# Minibinder variants against a MIP18 family-like domain-containing protein

The target is a bacterial MIP18 family-like domain-containing protein.

Target sequence: MCLTRETVIERLKEVYDPELGVNVVDLGLIYRMDIKNGHIFIEMTLTTPGCPLHDTIVNGVKAALSSLPSVESVEVDVVWDPPWTPEKISPEGREWLGF

Starting binder sequence: SNSIIAYDEGGYVLVFYYDPNDELLYFDFYEPGSTIPITIVSDDFEILRREVLRFLRRIFGDRYMDQIDFYYEIFRNRVKRFLEEERRRLGLHQ

Predicted structure:
């Protein structure tokens, strides 16, 4: 299996925010994704600062991507600027949340 | 199920919940380190929303208002779904 942007996005869709029940991609939490020679860099945020599930979600992203074939490293950087807003939720995420 | 918890980085705790025993909607606000909340209660979703946003705007200004309103809407949808399912379970589907 080749390591592609599509492959990484599909695996990230298996990582959920436990409170909202929506995956991190559809919530619009992934701001940047760089893939080079088996090294994955993710820049992401969370729906609120100080979320008690911060480590759970971030570690879930690291674990999910590290399980992909041909992955040598995964780095996740959590950022708070720009702040997340509900407008970042995808149409699929909005439908799942009942909007 | 009938509650959602939102936290602020400063140690505040914000909780929306519905109590099926009195059929009222609750919002509890805890200051950092406090075990005694400021409580807003209503039997009406829109009254609760308005009062909660008014209260929190006094504390946080415009900061977090979109996020708080988003969590309120999730809470409202969950309570409505719970009440709909309770009506079906009790055979009150009319």
């Amino acid at each position: 299996m080749c390591l592609t942007r599509e492959t990484v996005i599909e695996r990230l869709k298996e990582v959920y925010d436990p409170e909202l029940g929506v995956n991190v991609v559809d919530l619009g939490l992934i701001y940047r994704m760089d893939i080079k020679n088996g090294h994955i860099f993710i820049e992401m945020t969370l729906t609120t600062p100080g979320c008690p599930l911060h480590d759970t979600i971030v570690n879930g992203v690291k674990a999910a991507l590290s399980s992909l074939p041909s992955v040598e490293s995964v780095e996740v950087d959590v950022v708070w600027d720009p702040p997340w807003t509900p407008e970042k939720i995808s149409p699929e995420g909005r439908e799942w949340l009942g909007f | 199920s009938n509650s959602i918890i939102a936290y602020d980085e400063g140690g505040y705790v914000l909780v929306f919940y519905y109590d099926p025993n009195d059929e009222l909607l609750y919002f509890d606000f805890y200051e950092p380190g406090s075990t005694i909340p400021i409580t807003i209660v209503s039997d009406d979703f829109e009254i609760l929303r308005r009062e909660v946003l008014r209260f929190l705007r006094r504390i946080f200004g415009d900061r977090y208002m979109d996020q708080i309103d988003f969590y309120y809407e999730i809470f409202r949808n969950r309570v409505k779904r719970f009440l709909e399912e309770e009506r079906r379970r009790l055979g009150l589907h009319q």

All structures and effects are computed rather than measured, with each effect drawn from a comparison of predicted interfaces.

## 1. Y71->Q

Y71->Q, in the binder's second helix, is predicted to impair binding relative to the starting design, which remains the baseline. The tyrosine rests against target L20 and T48 and hydrogen bonds to target T47. With glutamine, the model cannot place the binder reliably. An amide can still hydrogen bond, but probably lacks the reach and packing surface of the phenol ring.

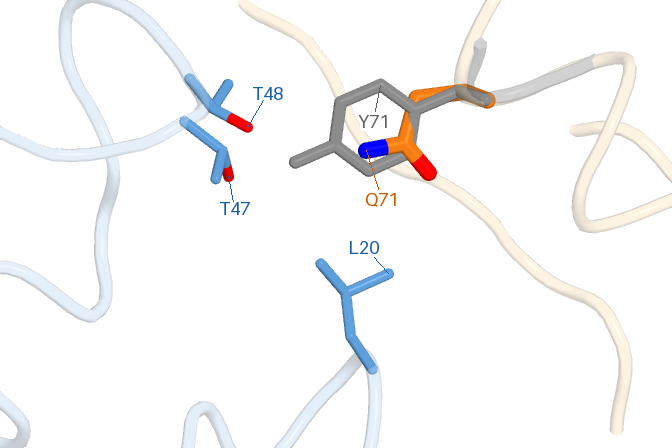
Binder Y71->Q is shown with the old side chain in gray, the new one in orange, and target L20, T47 and T48 in blue. Each close-up shows one of several predicted models, with close polar atoms joined by dashes; the discussion ignores those that don't recur across predictions.

## 2. E9->V + F70->V + N77->L

The combination E9->V + F70->V + N77->L is computed to be unfavorable and is dropped. In the baseline, loop residue E9 touches target P49. On helix 2, F70 sits among target L20, W84, P86, I89, L97 and F99, while N77 hydrogen bonds to the target L97 backbone. The candidate's pose is uncertain. Valine may underfill the F70 site, and leucine has no hydrogen-bonding side chain, but the effects cannot be separated.

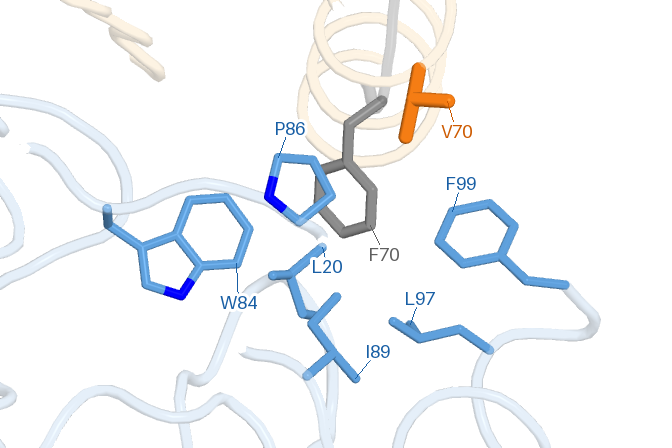
Binder F70->V is shown among target L20, W84, P86, I89, L97 and F99.

## 3. I5->R + E9->D + D66->I

Together, I5->R + E9->D + D66->I give a predicted gain and become the baseline. On strand 1, I5 only grazes target E19, whereas R5 forms a backbone hydrogen bond to it. D9 keeps the loop against target P49. On helix 2, I66 turns a marginal contact with target P86 into packing, as suits a nonpolar side chain beside a proline ring. Any of these mutations could contribute.

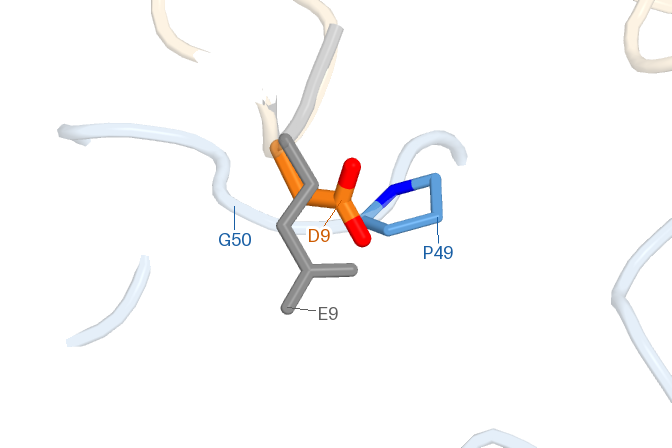
Binder E9->D is shown beside target P49 and G50.

## 4. I4->L + R5->G + D9->E

With I4->L + R5->G + D9->E, the candidate is less likely to bind, by the model, and is set aside. Baseline I4 and R5 meet target E19 from strand 1, and D9 lies against target P49. No dependable pose emerges for the replacements. Leucine and especially glycine could weaken the strand, although no single mutation is isolated.

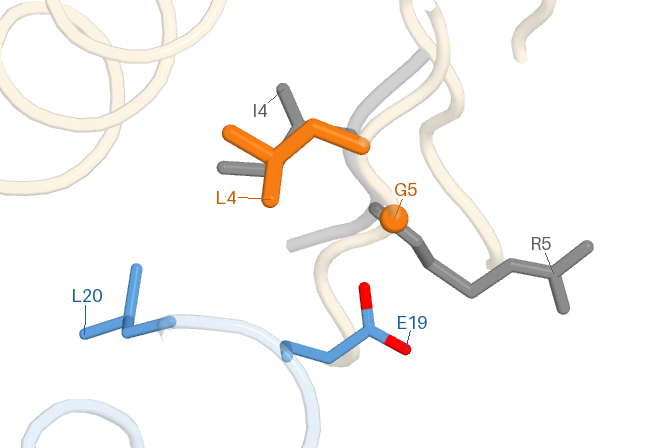
Binder I4->L + R5->G appears with target E19 and L20.

## 5. D9->I

D9->I leaves predicted binding about the same, so D9 stays. Isoleucine preserves the loop's packing against target P49 and adds a hydrogen bond between their backbones. Binder Y7 also gains a backbone hydrogen bond to target T48. The added bonds bring no clear benefit, so contacts alone do not explain the result.

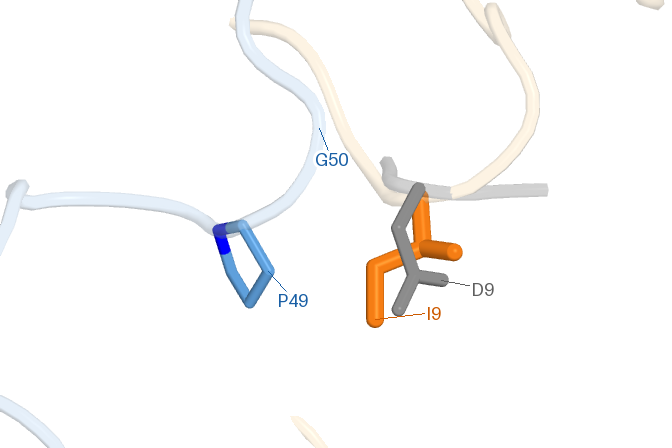
Binder D9->I appears next to target P49 and G50.

## 6. R78->E

The charge reversal R78->E on helix 2 produces a predicted loss and is not kept. Arginine forms a salt bridge with target E19 and hydrogen bonds to its backbone. The candidate cannot be positioned with confidence, but a glutamate side chain cannot donate that bond and would plausibly repel E19.

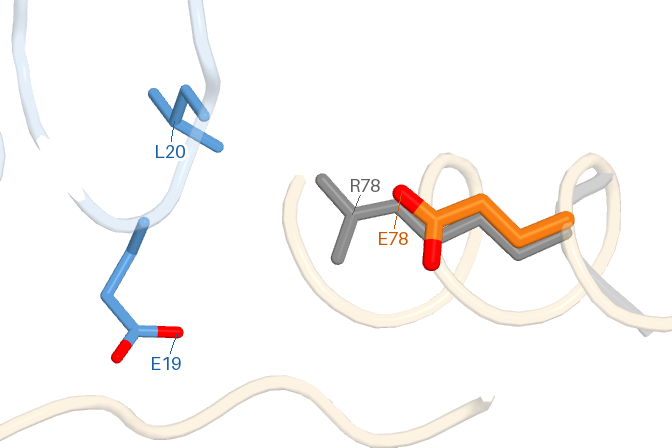
Binder R78->E is drawn with target E19 and L20.

## 7. Y71->H

Y71->H is predicted to impair binding, and the baseline stands. Here the helix 2 tyrosine packs against target L20 and hydrogen bonds to target T47. Histidine only skims target L20, T47 and T48. Its ring is aromatic and polar, yet apparently too short to maintain either interaction.

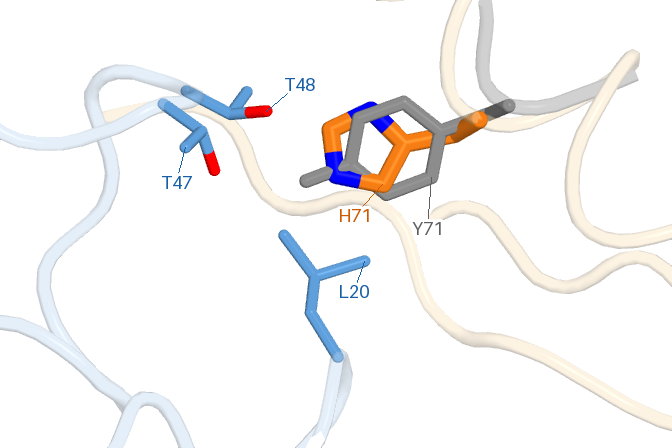
Binder Y71->H is shown near target L20, T47 and T48.

## 8. F70->S

A large predicted loss follows F70->S, which is discarded. Phenylalanine projects from helix 2 into the hydrophobic pocket of target L20, W84, P86, I89, L97 and F99. The serine candidate has no reliable placement. Such a small, polar side chain would presumably leave most of the pocket empty.

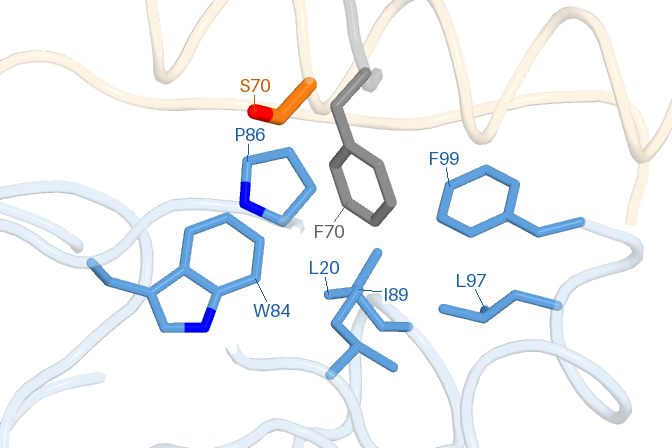
Binder F70->S appears among target L20, W84, P86, I89, L97 and F99.

## 9. F70->Q

F70->Q is computed to be strongly unfavorable, so F70 is retained. The ring's contacts across the pocket give way to an uncertain pose. Glutamine is longer than serine, but its flexible, polar side chain is probably a poor match for these nonpolar walls.

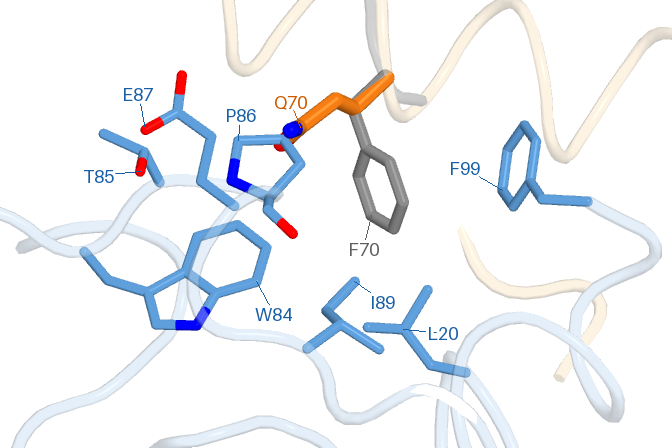
Binder F70->Q is laid onto the earlier design's pose, with target L20, W84, P86, I89 and F99 among the residues drawn.

## 10. I4->Y

By the model, I4->Y makes binding less likely, and it is not carried forward. I4 leans on target E19 from strand 1, whereas the tyrosine candidate lacks a trustworthy pose. The larger ring may disturb the strand or its approach to the target, but the contacts do not establish a cause.

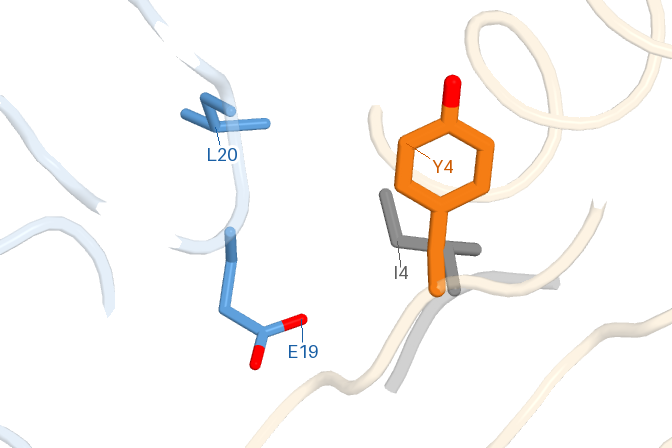
Binder I4->Y is drawn beside target E19 and L20.

## 11. Y71->I

Y71->I is predicted to impair binding severely and is rejected. Tyrosine bridges from helix 2 to target L20 and T47, while isoleucine leaves the complex unresolved. This shorter, branched side chain has no hydroxyl to offer T47. Together with glutamine and histidine, it suggests that the site favors a long ring with a hydrogen-bonding tip.

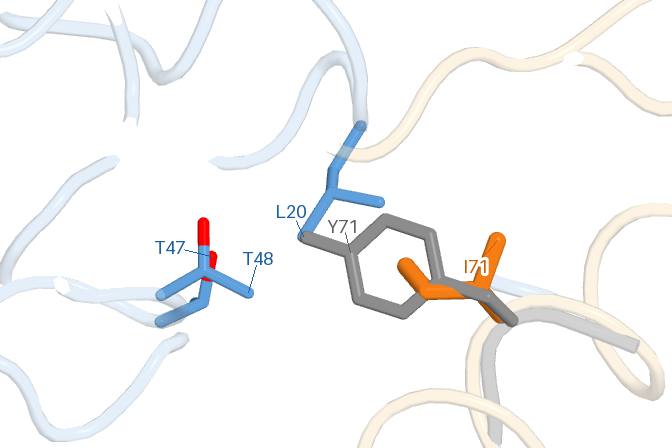
Binder Y71->I appears with target L20, T47 and T48.

## 12. F70->Y

F70->Y brings a large predicted loss, leaving the baseline unchanged. The mutation adds only a hydroxyl to the ring in the target's hydrophobic pocket, yet the model no longer settles on a pose. The pocket may lack room for that group, or a partner to compensate for burying it.

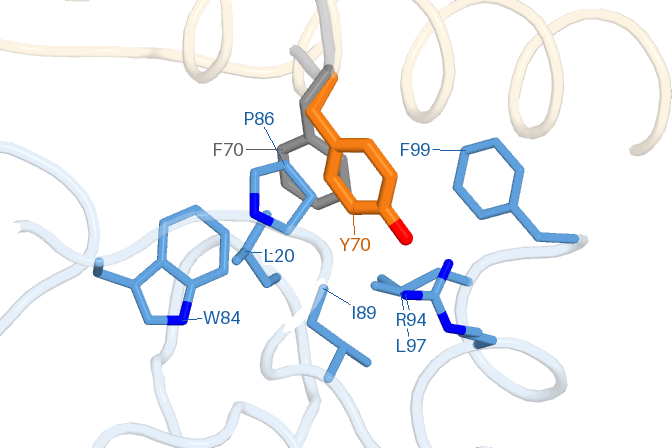
Binder F70->Y is shown with target L20, W84, P86, I89, R94, L97 and F99.

## 13. R78->Y

The R78->Y candidate is far less likely to bind, by the model, and is dropped. Arginine engages both the side chain and backbone of target E19, while tyrosine's placement is uncertain. Neither glutamate nor tyrosine substitutes at this helix 2 position, which suggests a preference for a flexible, positively charged hydrogen-bond donor.

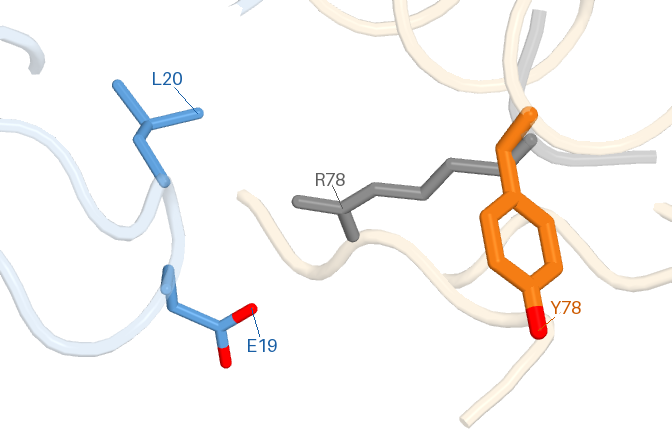
Binder R78->Y is shown near target E19 and L20.

## 14. D8->I

D8->I, on strand 1, is predicted to improve binding and joins the baseline. Aspartate has no consistent target contact, and isoleucine only brushes target T48 and P49. Neighboring binder Y7, however, gains a backbone hydrogen bond to target T48 and packing against target C51. The benefit may be largely indirect, since isoleucine favors strand geometry and removes a charge beside the target loop.

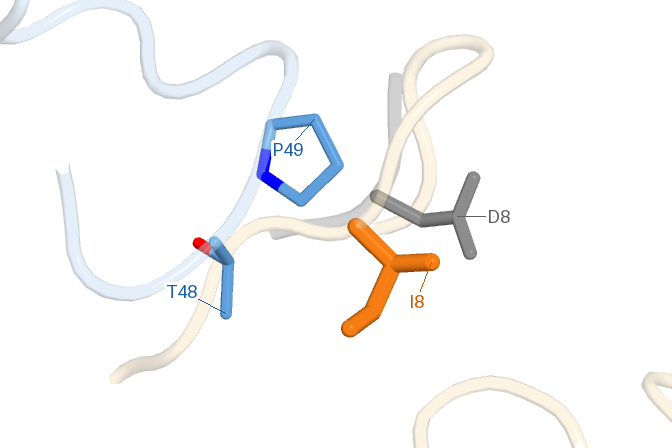
Binder D8->I is drawn next to target T48 and P49.

## 15. I74->V

I74->V yields a large predicted gain and is carried forward. On helix 2, isoleucine contacts target L97 and F99. Valine keeps both and adds target L20, while binder R78 gains a hydrogen bond to the L20 backbone. Trimming one carbon may let the helix sit closer without giving up hydrophobic packing.

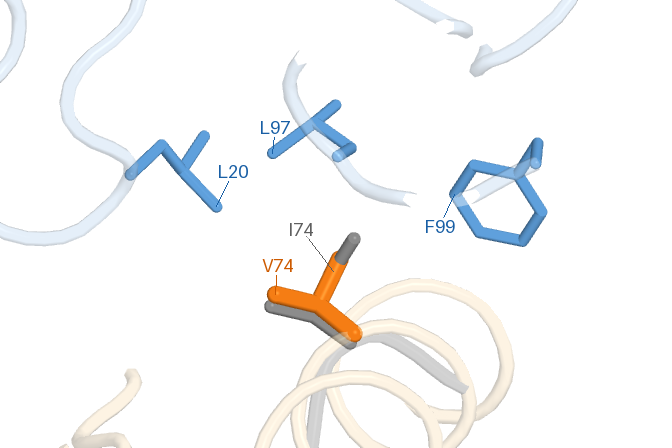
Binder I74->V appears among target L20, L97 and F99.

## 16. Y64->V

Y64->V is computed to be roughly neutral, and the baseline keeps Y64. Either side chain rests on target P49 from this binder loop. Elsewhere, binder Y71 gains packing against target T47, while binder Q67 loses it against target T48. These shifts may offset each other, and the aromatic ring seems dispensable here.

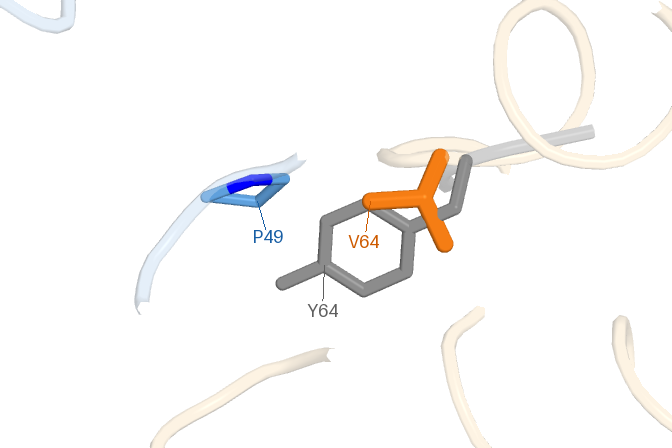
Binder Y64->V is shown beside target P49.

## 17. D9->E

Predicted binding is essentially unchanged by D9->E, which is not adopted. In the current baseline, D9 packs against target P49 and shares a backbone-to-backbone hydrogen bond with it. Glutamate loses the packing but keeps the bond, suggesting that this packing matters little.

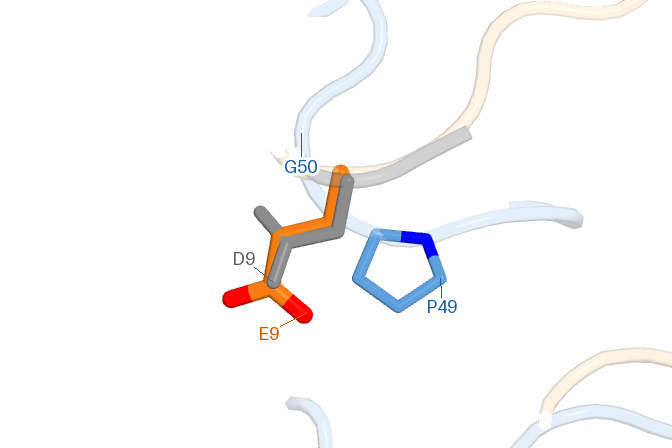
Binder D9->E is drawn with target P49 and G50.

## 18. F70->L

F70->L is computed to be highly unfavorable and is discarded. Leucine still meets target W84, P86, I89 and F99, but loses target L20 and L97. Hydrophobicity alone therefore appears insufficient. The variants at this position are all consistent with a pocket that needs the span of a flat, nonpolar ring.

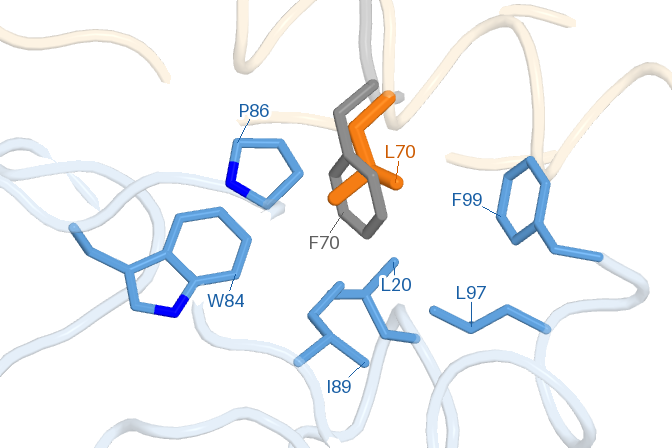
Binder F70->L is drawn among target L20, W84, P86, I89, L97 and F99.

## 19. D9->K

D9->K results in a predicted loss, so aspartate remains. Lysine retains both the backbone hydrogen bond and the packing with target P49, leaving the loss unexplained by contacts. Because isoleucine and glutamate are tolerated in this loop, the positive charge is a possible cause.

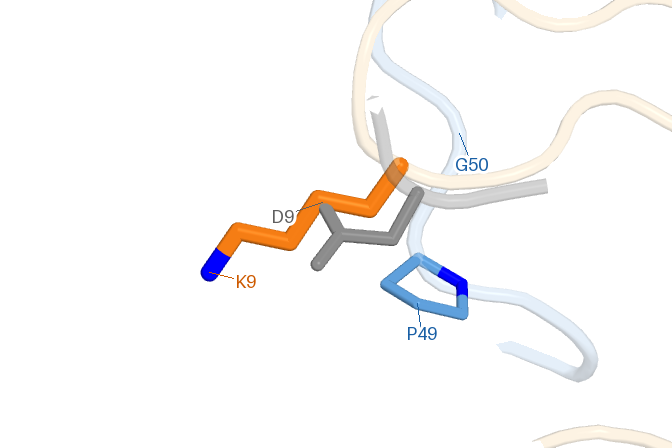
Binder D9->K appears beside target P49 and G50.

## Final design

Candidate 15 is the best overall and is far more likely to bind than the starting design, by the model. It carries I5->R + D8->I + E9->D + D66->I + I74->V.

Final binder sequence: SNSIRAYIDGGYVLVFYYDPNDELLYFDFYEPGSTIPITIVSDDFEILRREVLRFLRRIFGDRYMIQIDFYYEVFRNRVKRFLEEERRRLGLHQ

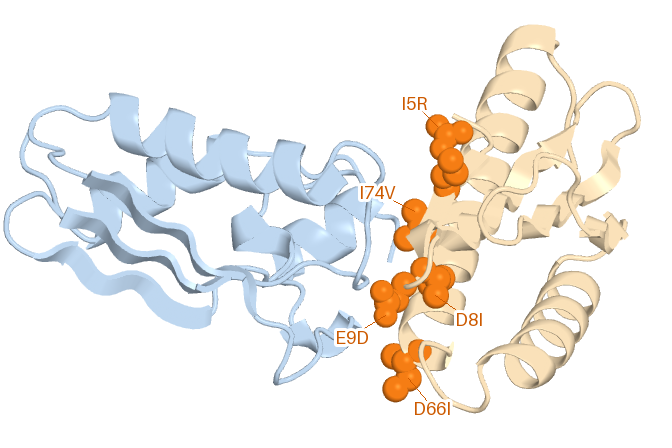
The final complex is shown with the target in pale blue, the binder in pale orange, and side chains that differ from the start as orange spheres.

## What this target wants from a binder

The predictions favor a closely fitted hydrophobic face on binder helix 2. Phenylalanine at 70 spans the pocket of target L20, W84, P86, I89, L97 and F99. Tyrosine at 71 combines packing against target L20 with a hydrogen bond to T47, and a compact valine at 74 fits against target L20, L97 and F99. Arginine at 78 hydrogen bonds to the backbones of target E19 and L20. In the final model, the salt bridge to target E19 comes from binder R5.

Around this core, binder I66, Q67, E73 and N77 contact the pocket's rim, though their individual contributions are untested. Binder residues 7 to 9 follow the target's T48 to P52 loop through packing and backbone hydrogen bonds, with isoleucine favored over aspartate at 8. Binder position 9 accepts aspartate, glutamate or isoleucine, and 64 accepts tyrosine or valine.

In the binder, the predictions disfavor shrinking F70 or adding polarity to it, shortening Y71, and replacing R78 with glutamate or tyrosine. They also argue against tyrosine at 4 and lysine at 9.